Target, E3 ubiquitin-protein ligase from Teleostei (possibly one domain of it): MGASHSSEKLHCNRYLNGQGPPSPVQQANDEVNGKFKTMNGSQPDGQMTWVILHRDLPGFPEDNTLQINFIFPEGTQTDKHPHPEQPFAGLRLLAYLPDNREGRRVLKLLEKAFYQRLLFTVKTNKDGEDTITTDSIPLKTQPDGGSRADGYPDSDYLKNVKKELKEKGIE
Binder, the starting 79-residue minibinder: MAREYLDFIVNDPDKVNEGFEWLKEKLKEKGVPLDSLINSVELPEISDDLWSVKITTRDGRRVELEIDADGEVRILKVE

The two are predicted to dock like this:
């Protein structure tokens, strides 16, 4: 059921001398692909939701926790991925933020990045497998264990993730 | 019964959507159908087997309700 993430097709002012406009079939295919996706990045189709947990994170005592659930069904790679037309496995991933003013700010930025297709991509890992992975935006996928475990405490994380999101144009 | 589906939402990331669909069905039964995906849920247990539930959706709706152990829903607020 995967949709292709192809580029929008060229307009007629991009035609070279002797080249006509794209065929009706080509135009129809490009329009269908465009209708199913807004294409700022290479993230596959997925869902982002969150639940408010009534427990804290290390470093944020007495704040509730935003547990974000990223859900990606399996699908087929596009021309923006390493091996177009090859499959990728689905992924379910949790991420954690403190439910306070700064955590809610980061949540809104992550939501923007997610729907702009900028948070995840498909890459080939060192075992040769094509997997969904984060692109450049760091996520806390563990509630504890410290920064080396992608968890809390990590006093610089909220500042750092906002900086990374801003560098991708998310503010 | 209700606890199982609410536990899916809080404790089982593989079954979050199953829990969300259960909530949508309960709201539909009470005349509050949601046309958009559930975006977030908060569902503290406010007394034994009674939950206060706040739902938001992708299209911006907010619903507040109470659910008891038997899965009976009382709608408190719809925005």
């Amino acid at each position: 059921m995967g949709a292709s993430h192809s580029s929008e097709k060229l307009h007629c002012n991009r035609y070279l001398n002797g080249q006509g406009p794209p065929s009706p079939v080509q135009q129809a295919n490009d329009e269908v692909n465009g209708k199913f996706k807004t294409m700022n990045g290479s993230q596959p189709d997925g869902q982002m939701t969150w639940v408010i947990l009534h427990r804290d994170l290390p470093g944020f005592p007495e704040d509730n926790t935003l547990q974000i659930n990223f859900i990606f069904p399996e699908g087929t790679q596009t021309d923006k991925h390493p091996h177009p037309e090859q499959p990728f496995a689905g992924l379910r991933l949790l991420a954690y933020l403190p439910d306070n003013r700064e955590g809610r700010r980061v949540l809104k930025l992550l939501e923007k990045a997610f729907y702009q297709r900028l948070l995840f991509t498909v890459k080939t890992n060192k075992d040769g497998e094509d997997t969904i992975t984060t692109d450049s935006i760091p996520l806390k996928t563990q509630p504890d264990g410290g920064s080396r475990a992608d968890g809390y405490p990590d006093s610089d994380y909220l500042k750092n993730v906002k900086k990374e999101l801003k560098e991708k144009g998310i503010e | 019964m209700a606890r199982e589906y609410l536990d899916f939402i809080v404790n089982d990331p593989d079954k979050v959507n199953e829990g969300f669909e259960w909530l949508k069905e309960k709201l539909k039964e009470k005349g509050v159908p949601l046309d958009s995906l559930i975006n977030s849920v908060e569902l503290p247990e406010i007394s034994d087997d009674l939950w206060s539930v706040k739902i938001t959706t992708r299209d911006g709706r907010r619903v507040e309700l109470e659910i008891d152990a038997d899965g009976e829903v009382r709608i408190l607020k719809v925005e």

E3 ubiquitin ligases help attach ubiquitin to other proteins. The site was mostly a strand surface on the target: Q47 to L53, then Q67, N69 and I71, then R92 to Y96, with K35, H54 and R55 in loops and E111 on a helix. Every structure and every effect on binding described here was computed by a prediction model; none was measured.

In the starting design, the binder's first strand ran along the target's W50 and I52. N39 and V41 paired with them through backbone hydrogen bonds, S40 lay against W50, E42 touched I52 and hydrogen-bonded to H54, and P44 sat on H54. Binder helix 1 and the loop after it placed I9 on V51, V10 on L53 and P13 on L94. F20, on helix 2, covered T49. Away from these, R58 in a loop formed a salt bridge with E111 and touched Y115. This design was the first current lead.

The first mutant carried V16S on helix 2 and E42A on strand 1. It was far less likely to bind than the current lead, by the model, and the lead stayed. V16 had made only slight contact with the target's N69, while E42 had touched I52 and hydrogen-bonded to H54. The mutant settled into no reliable pose. Alanine cannot make a side-chain hydrogen bond to H54, which may have contributed, but the two mutations were not separated.

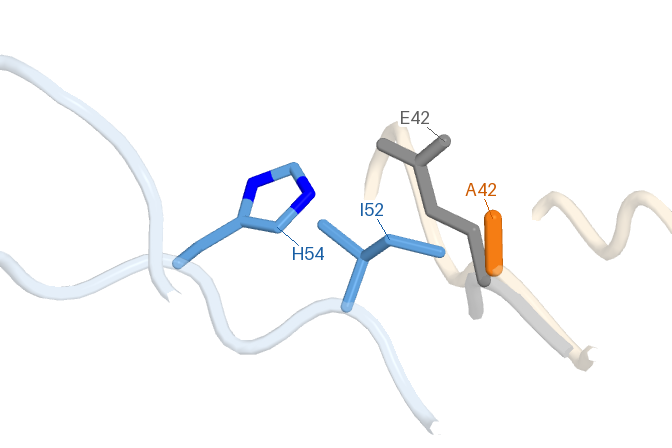
Close-up of E42A laid onto the earlier design's pose, with the old side chain in gray, the new one in orange and the target's I52 and H54 in blue. Throughout, dashed lines are the polar contacts of just the one model drawn; the discussion ignores those that don't recur across predictions.

The next mutant combined F20R on helix 2 with R58D in the loop. It was a far poorer predicted binder, so the current lead was kept. F20 had rested on T49, and R58 had paired with E111 beside Y115. Aspartate at 58 would put a negative charge near the negative E111, a likely source of repulsion. F20R also swapped an aromatic ring for a charged chain, so the blame could not be divided, and the model offered no dependable placement.

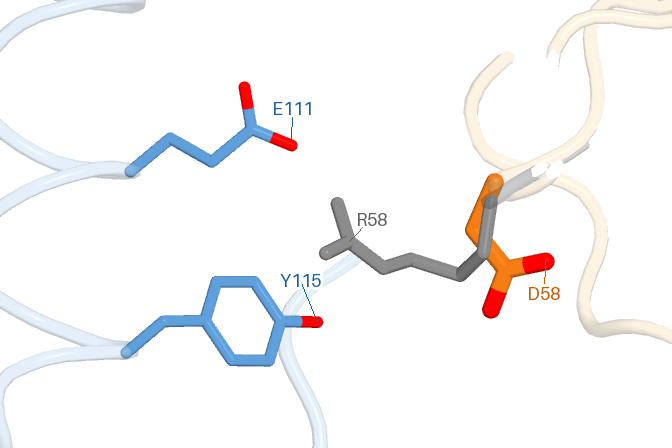
Close-up of R58D laid onto the earlier design's pose, with the target's E111 and Y115.

N39L was then tried alone, on strand 1. Computed binding went down sharply, and the current lead was unchanged. N39 had paired with W50 backbone to backbone and also lain against it. Leucine still has a backbone that could pair, so the loss probably came from trading a polar side chain for a greasy one, though without a trustworthy pose the contacts could not confirm it.

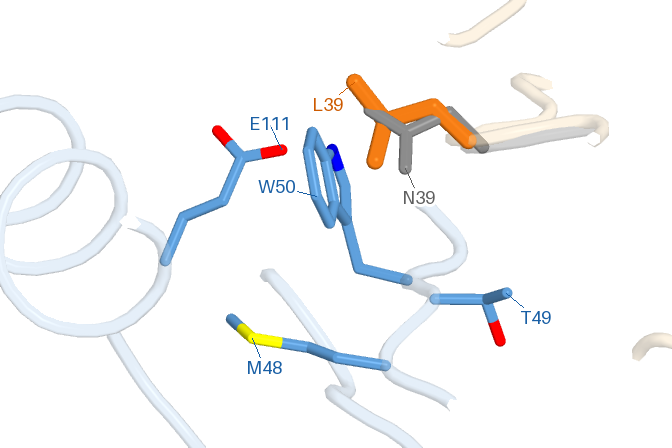
Close-up of N39L laid onto the earlier design's pose, with the target's M48, T49, W50 and E111.

Another mutant paired V16A on helix 2 with R58V in the loop. It was less likely to bind, by the model, and was not carried forward. V16 had only grazed N69, but R58 had held E111 through opposite charges. Valine has no charge with which to replace that salt bridge, a plausible part of the loss. V16A came along with it, however, and the binder's position was left uncertain.

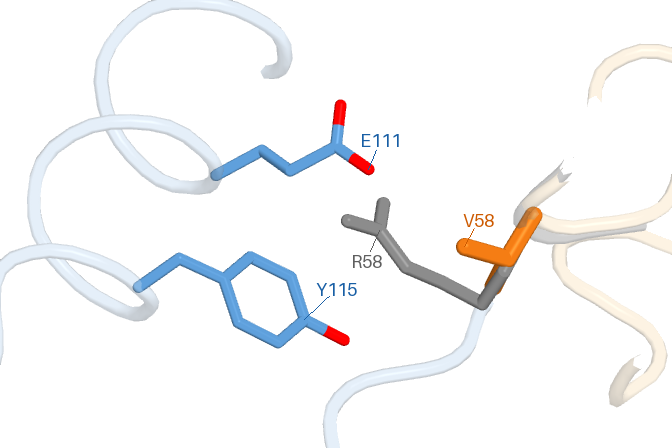
Close-up of R58V laid onto the earlier design's pose, with the target's E111 and Y115.

The following mutant held three mutations: I9M on helix 1, D14Q in the loop after it, and I38H just before strand 1. Together they were computed to be strongly unfavorable, and the current lead stood. I9 had sat on V51, whereas D14 and I38 had made only marginal contact with R92 and T49. Histidine is more polar than isoleucine and may have suited its surroundings less well, but nothing isolated any of the three, and the predicted pose was unreliable.

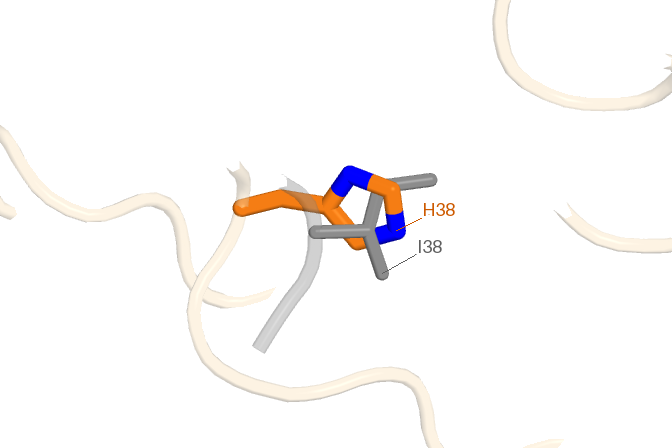
Close-up of I38H laid onto the earlier design's pose, with no target residue near enough to be drawn.

P13S, in the loop between helices 1 and 2, was tested by itself. It was a poorer predicted binder than the current lead, which remained in place. P13 had rested on L94. Serine is smaller and more polar, so it probably offered that leucine less nonpolar contact. The model could not place this mutant with confidence either.

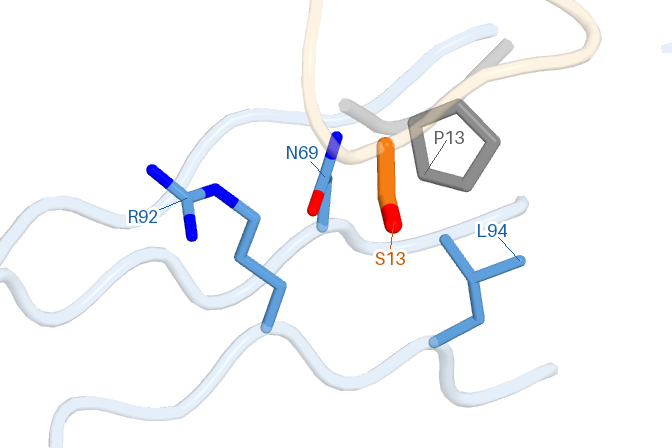
Close-up of P13S, with the target's N69, R92 and L94.

P13D returned to the same loop position, joined by V16L on helix 2 and V41I on strand 1. The set was predicted to diminish binding greatly, leaving the current lead as it was. V41 had paired through its backbone with W50 and I52, and V16 had scarcely met N69. A charged aspartate is a poor match for L94, so P13D may have hurt, but the three changes could not be told apart and no firm pose emerged.

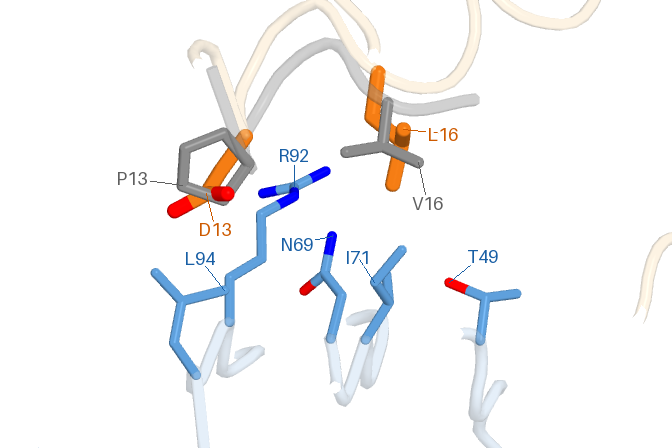
Close-up of P13D and V16L laid onto the earlier design's pose, with the target's T49, N69, I71, R92 and L94.

The next mutant brought together V16I and F20V on helix 2 and E42D on strand 1. By the model it was far less likely to bind, and it was set aside. Valine at 20 is smaller than phenylalanine and has no ring to lay on T49, which may have cost contact. E42D kept the negative charge near H54 but shortened the side chain. Its own effect stayed hidden, as did that of V16I, because the complex was not confidently modelled.

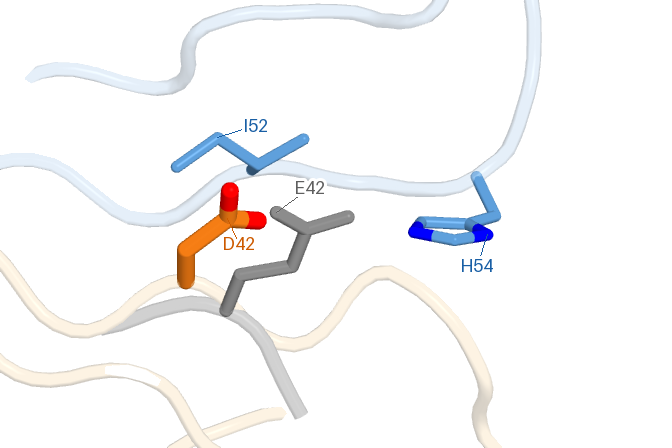
Close-up of E42D laid onto the earlier design's pose, with the target's I52 and H54.

V16H on helix 2 was then paired with S40L on strand 1. Computed binding again fell far below that of the current lead, which was retained. S40 had lain against W50, while V16 had made little contact. Leucine is larger and could in principle touch a tryptophan, so the old contacts do not explain the result, and no convincing new ones were available.

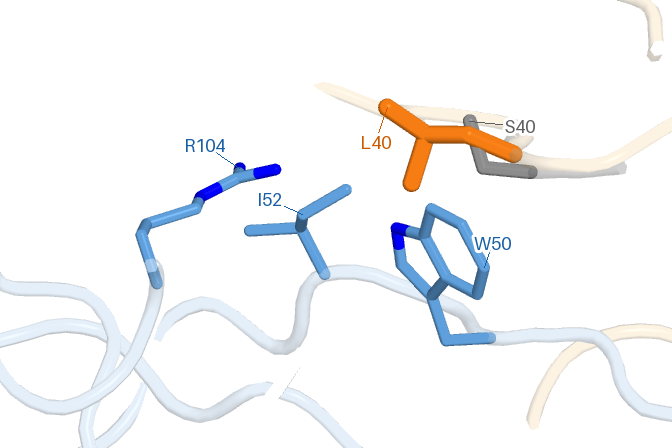
Close-up of S40L laid onto the earlier design's pose, with the target's W50, I52 and R104.

The next mutant joined I9L on helix 1 with E42D and P44F, both on strand 1. It was a better predicted binder and became the current lead. The pose shifted: the backbone of residue 9 now hydrogen-bonded to Q67 in place of the old side-chain contact with V51. D42 kept both the contact with I52 and the hydrogen bond to H54, and F44 still covered H54. Phenylalanine's larger aromatic surface may suit that histidine, though the gain belonged to all three mutations together.

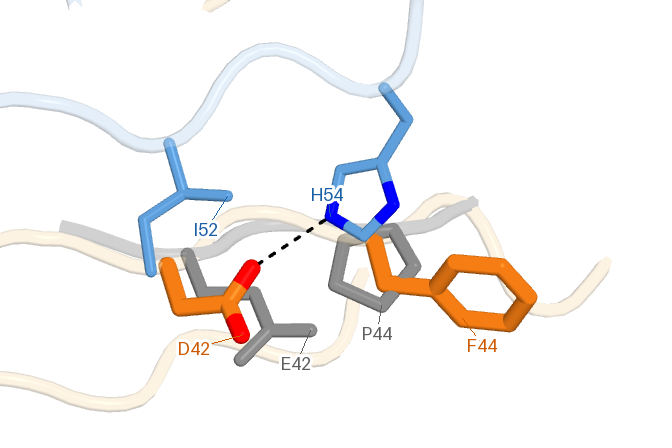
Close-up of E42D and P44F, with the old binder laid onto the new pose and the target's I52 and H54.

On this new lead, a mutant carried F8P on helix 1, V16I on helix 2 and N39P on strand 1. It was computed to be far less favorable, and the lead held. F8 had made no steady contact with the target, V16 now touched N69 and L94, and N39 still paired with W50. Proline lacks the backbone hydrogen that other residues can use in hydrogen bonds, so N39P could well have disturbed that pairing. F8P, inside a helix, may have done harm too, and the pose was not dependable.

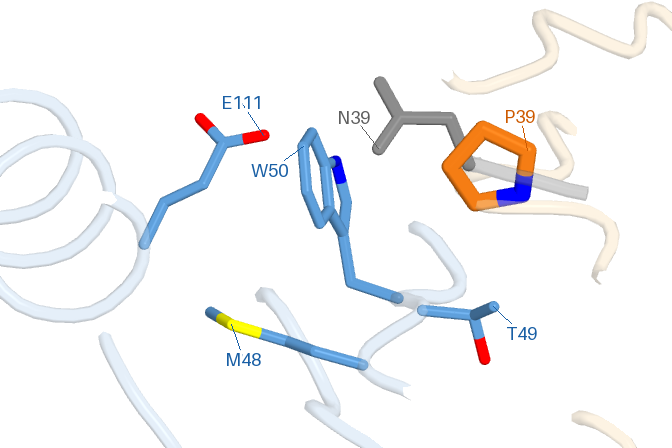
Close-up of N39P laid onto the earlier design's pose, with the target's M48, T49, W50 and E111.

N17Q on helix 2 and L37S in the loop before strand 1 came next. The pair was predicted to boost binding, and this mutant took over as the current lead. N17 had only brushed I71 and R92, whereas Q17 rested on I71 after a shift in pose. Glutamine's longer side chain may explain the fuller contact. Residue 37 had no steady contact with the target before or after, so its share of the gain was unclear.

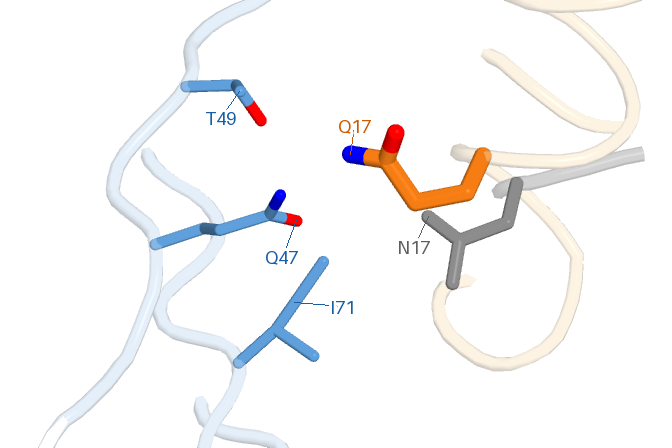
Close-up of N17Q, with the old binder laid onto the new pose and the target's Q47, T49 and I71.

A further mutant combined F20I on helix 2, I38V in the loop and S40T on strand 1. It was a much poorer predicted binder and was dropped. In the lead, F20 covered both T49 and V51, S40 lay against W50, and I38 barely reached T49. Isoleucine has no aromatic ring, so cover over T49 and V51 may have thinned. The other two changes could also have contributed, and the model did not settle on a pose.

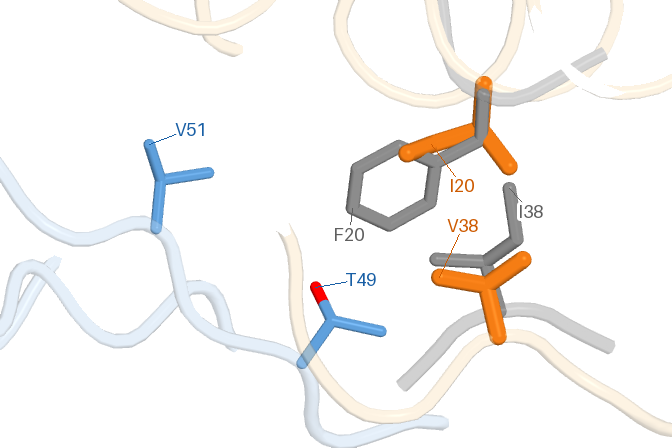
Close-up of F20I and I38V laid onto the earlier design's pose, with the target's T49 and V51.

R58N was then made alone in its loop. By the model it was more likely to bind, and it became the current lead. R58 had formed a salt bridge with E111 and touched Y115; N58 instead contacted K35 and hydrogen-bonded to it. An uncharged polar side chain probably sits more easily beside a lysine than an arginine of like charge. The pose also shifted, adding a backbone hydrogen bond from N11 to Q67, a hydrogen bond from N11 to Y96, and contact between P13 and R92. Those gains may matter as much as the new contact with K35.

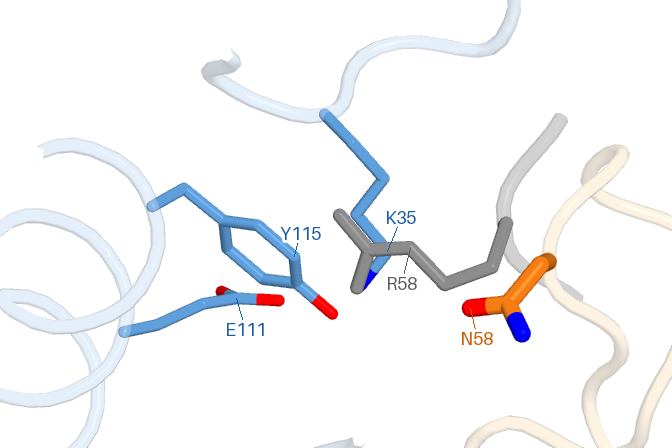
Close-up of R58N, with the target's K35, E111 and Y115.

D14G in the loop and F20I on helix 2 were then tried together. This mutant was less likely to bind, by the model, and the current lead stayed. G14 made the same slight contact with R92 as D14 had, while I20 kept T49 but lost V51. The shifted pose gained a backbone hydrogen bond from V10 to R55, a hydrogen bond from Q17 to N69 and a salt bridge from E18 to R92. It gave up both N11 hydrogen bonds and the contact between P13 and R92. The smaller, ringless side chain at 20 may have weakened the cover there, though D14G was not tested apart from it.

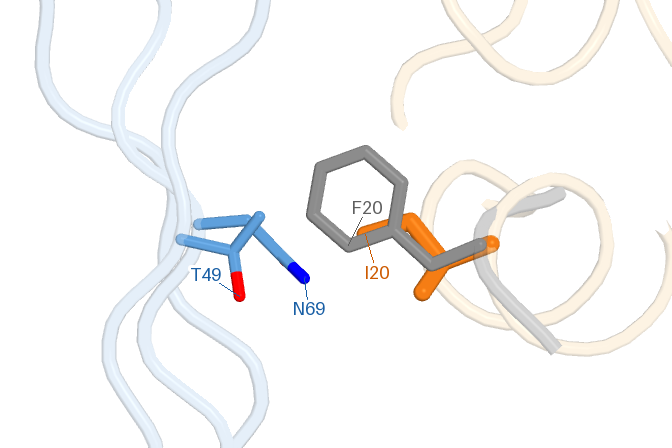
Close-up of F20I, with the old binder laid onto the new pose and the target's T49 and N69.

The R58N mutant therefore finished as the overall best. It carried I9L, N17Q, L37S, E42D, P44F and R58N, and was far more likely to bind than the starting design, by the model, with a confidently predicted interface.

Final binder: MAREYLDFLVNDPDKVQEGFEWLKEKLKEKGVPLDSSINSVDLFEISDDLWSVKITTNDGRRVELEIDADGEVRILKVE

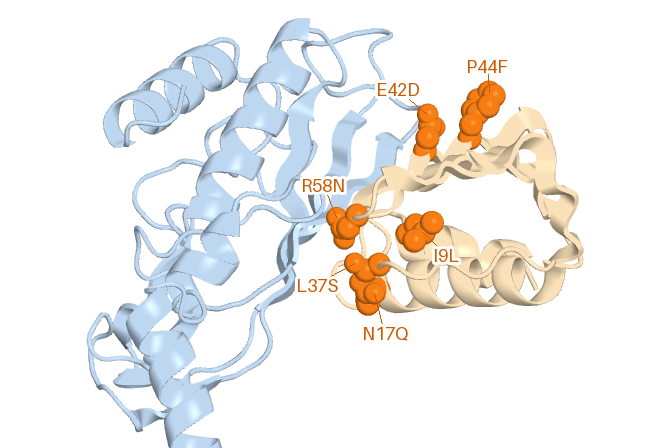
The whole final complex, with the target in pale blue, the binder in pale orange and the side chains that differ from the start shown as orange spheres.

For this target, the predictions favored a binder strand paired with W50 and I52. In the final design, N39, V41 and L43 supplied the backbone hydrogen bonds. N39 should stay asparagine on present evidence: leucine alone was strongly unfavorable, and proline failed in company. S40 is best left small and polar beside W50, though leucine and threonine were tried only alongside other mutations.

Near H54, position 42 wanted an acid that could reach both H54 and I52. Aspartate did so in the final design, although it had also appeared in a losing combination. An aromatic residue at 44 looked suitable over H54, but its benefit was never isolated.

The helices and the loop between them wanted mainly nonpolar contact. Phenylalanine at 20 covered T49 and V51, and every mutant that replaced it, with arginine, valine or isoleucine, did worse, always in combination. Proline at 13 suited the surface around L94; serine alone lowered computed binding, and aspartate did so in a group. Valine at 16 was best left alone, since every mutant that changed it lost, though never by that change alone. Glutamine at 17 was a reasonable choice for reaching I71, and N11 was worth keeping for its hydrogen bonds to Q67 and Y96.

At 58, an uncharged polar side chain near K35 was the best supported choice, because asparagine improved predicted binding by itself. Aspartate and valine there appeared only in losing pairs, so the case against them is weaker.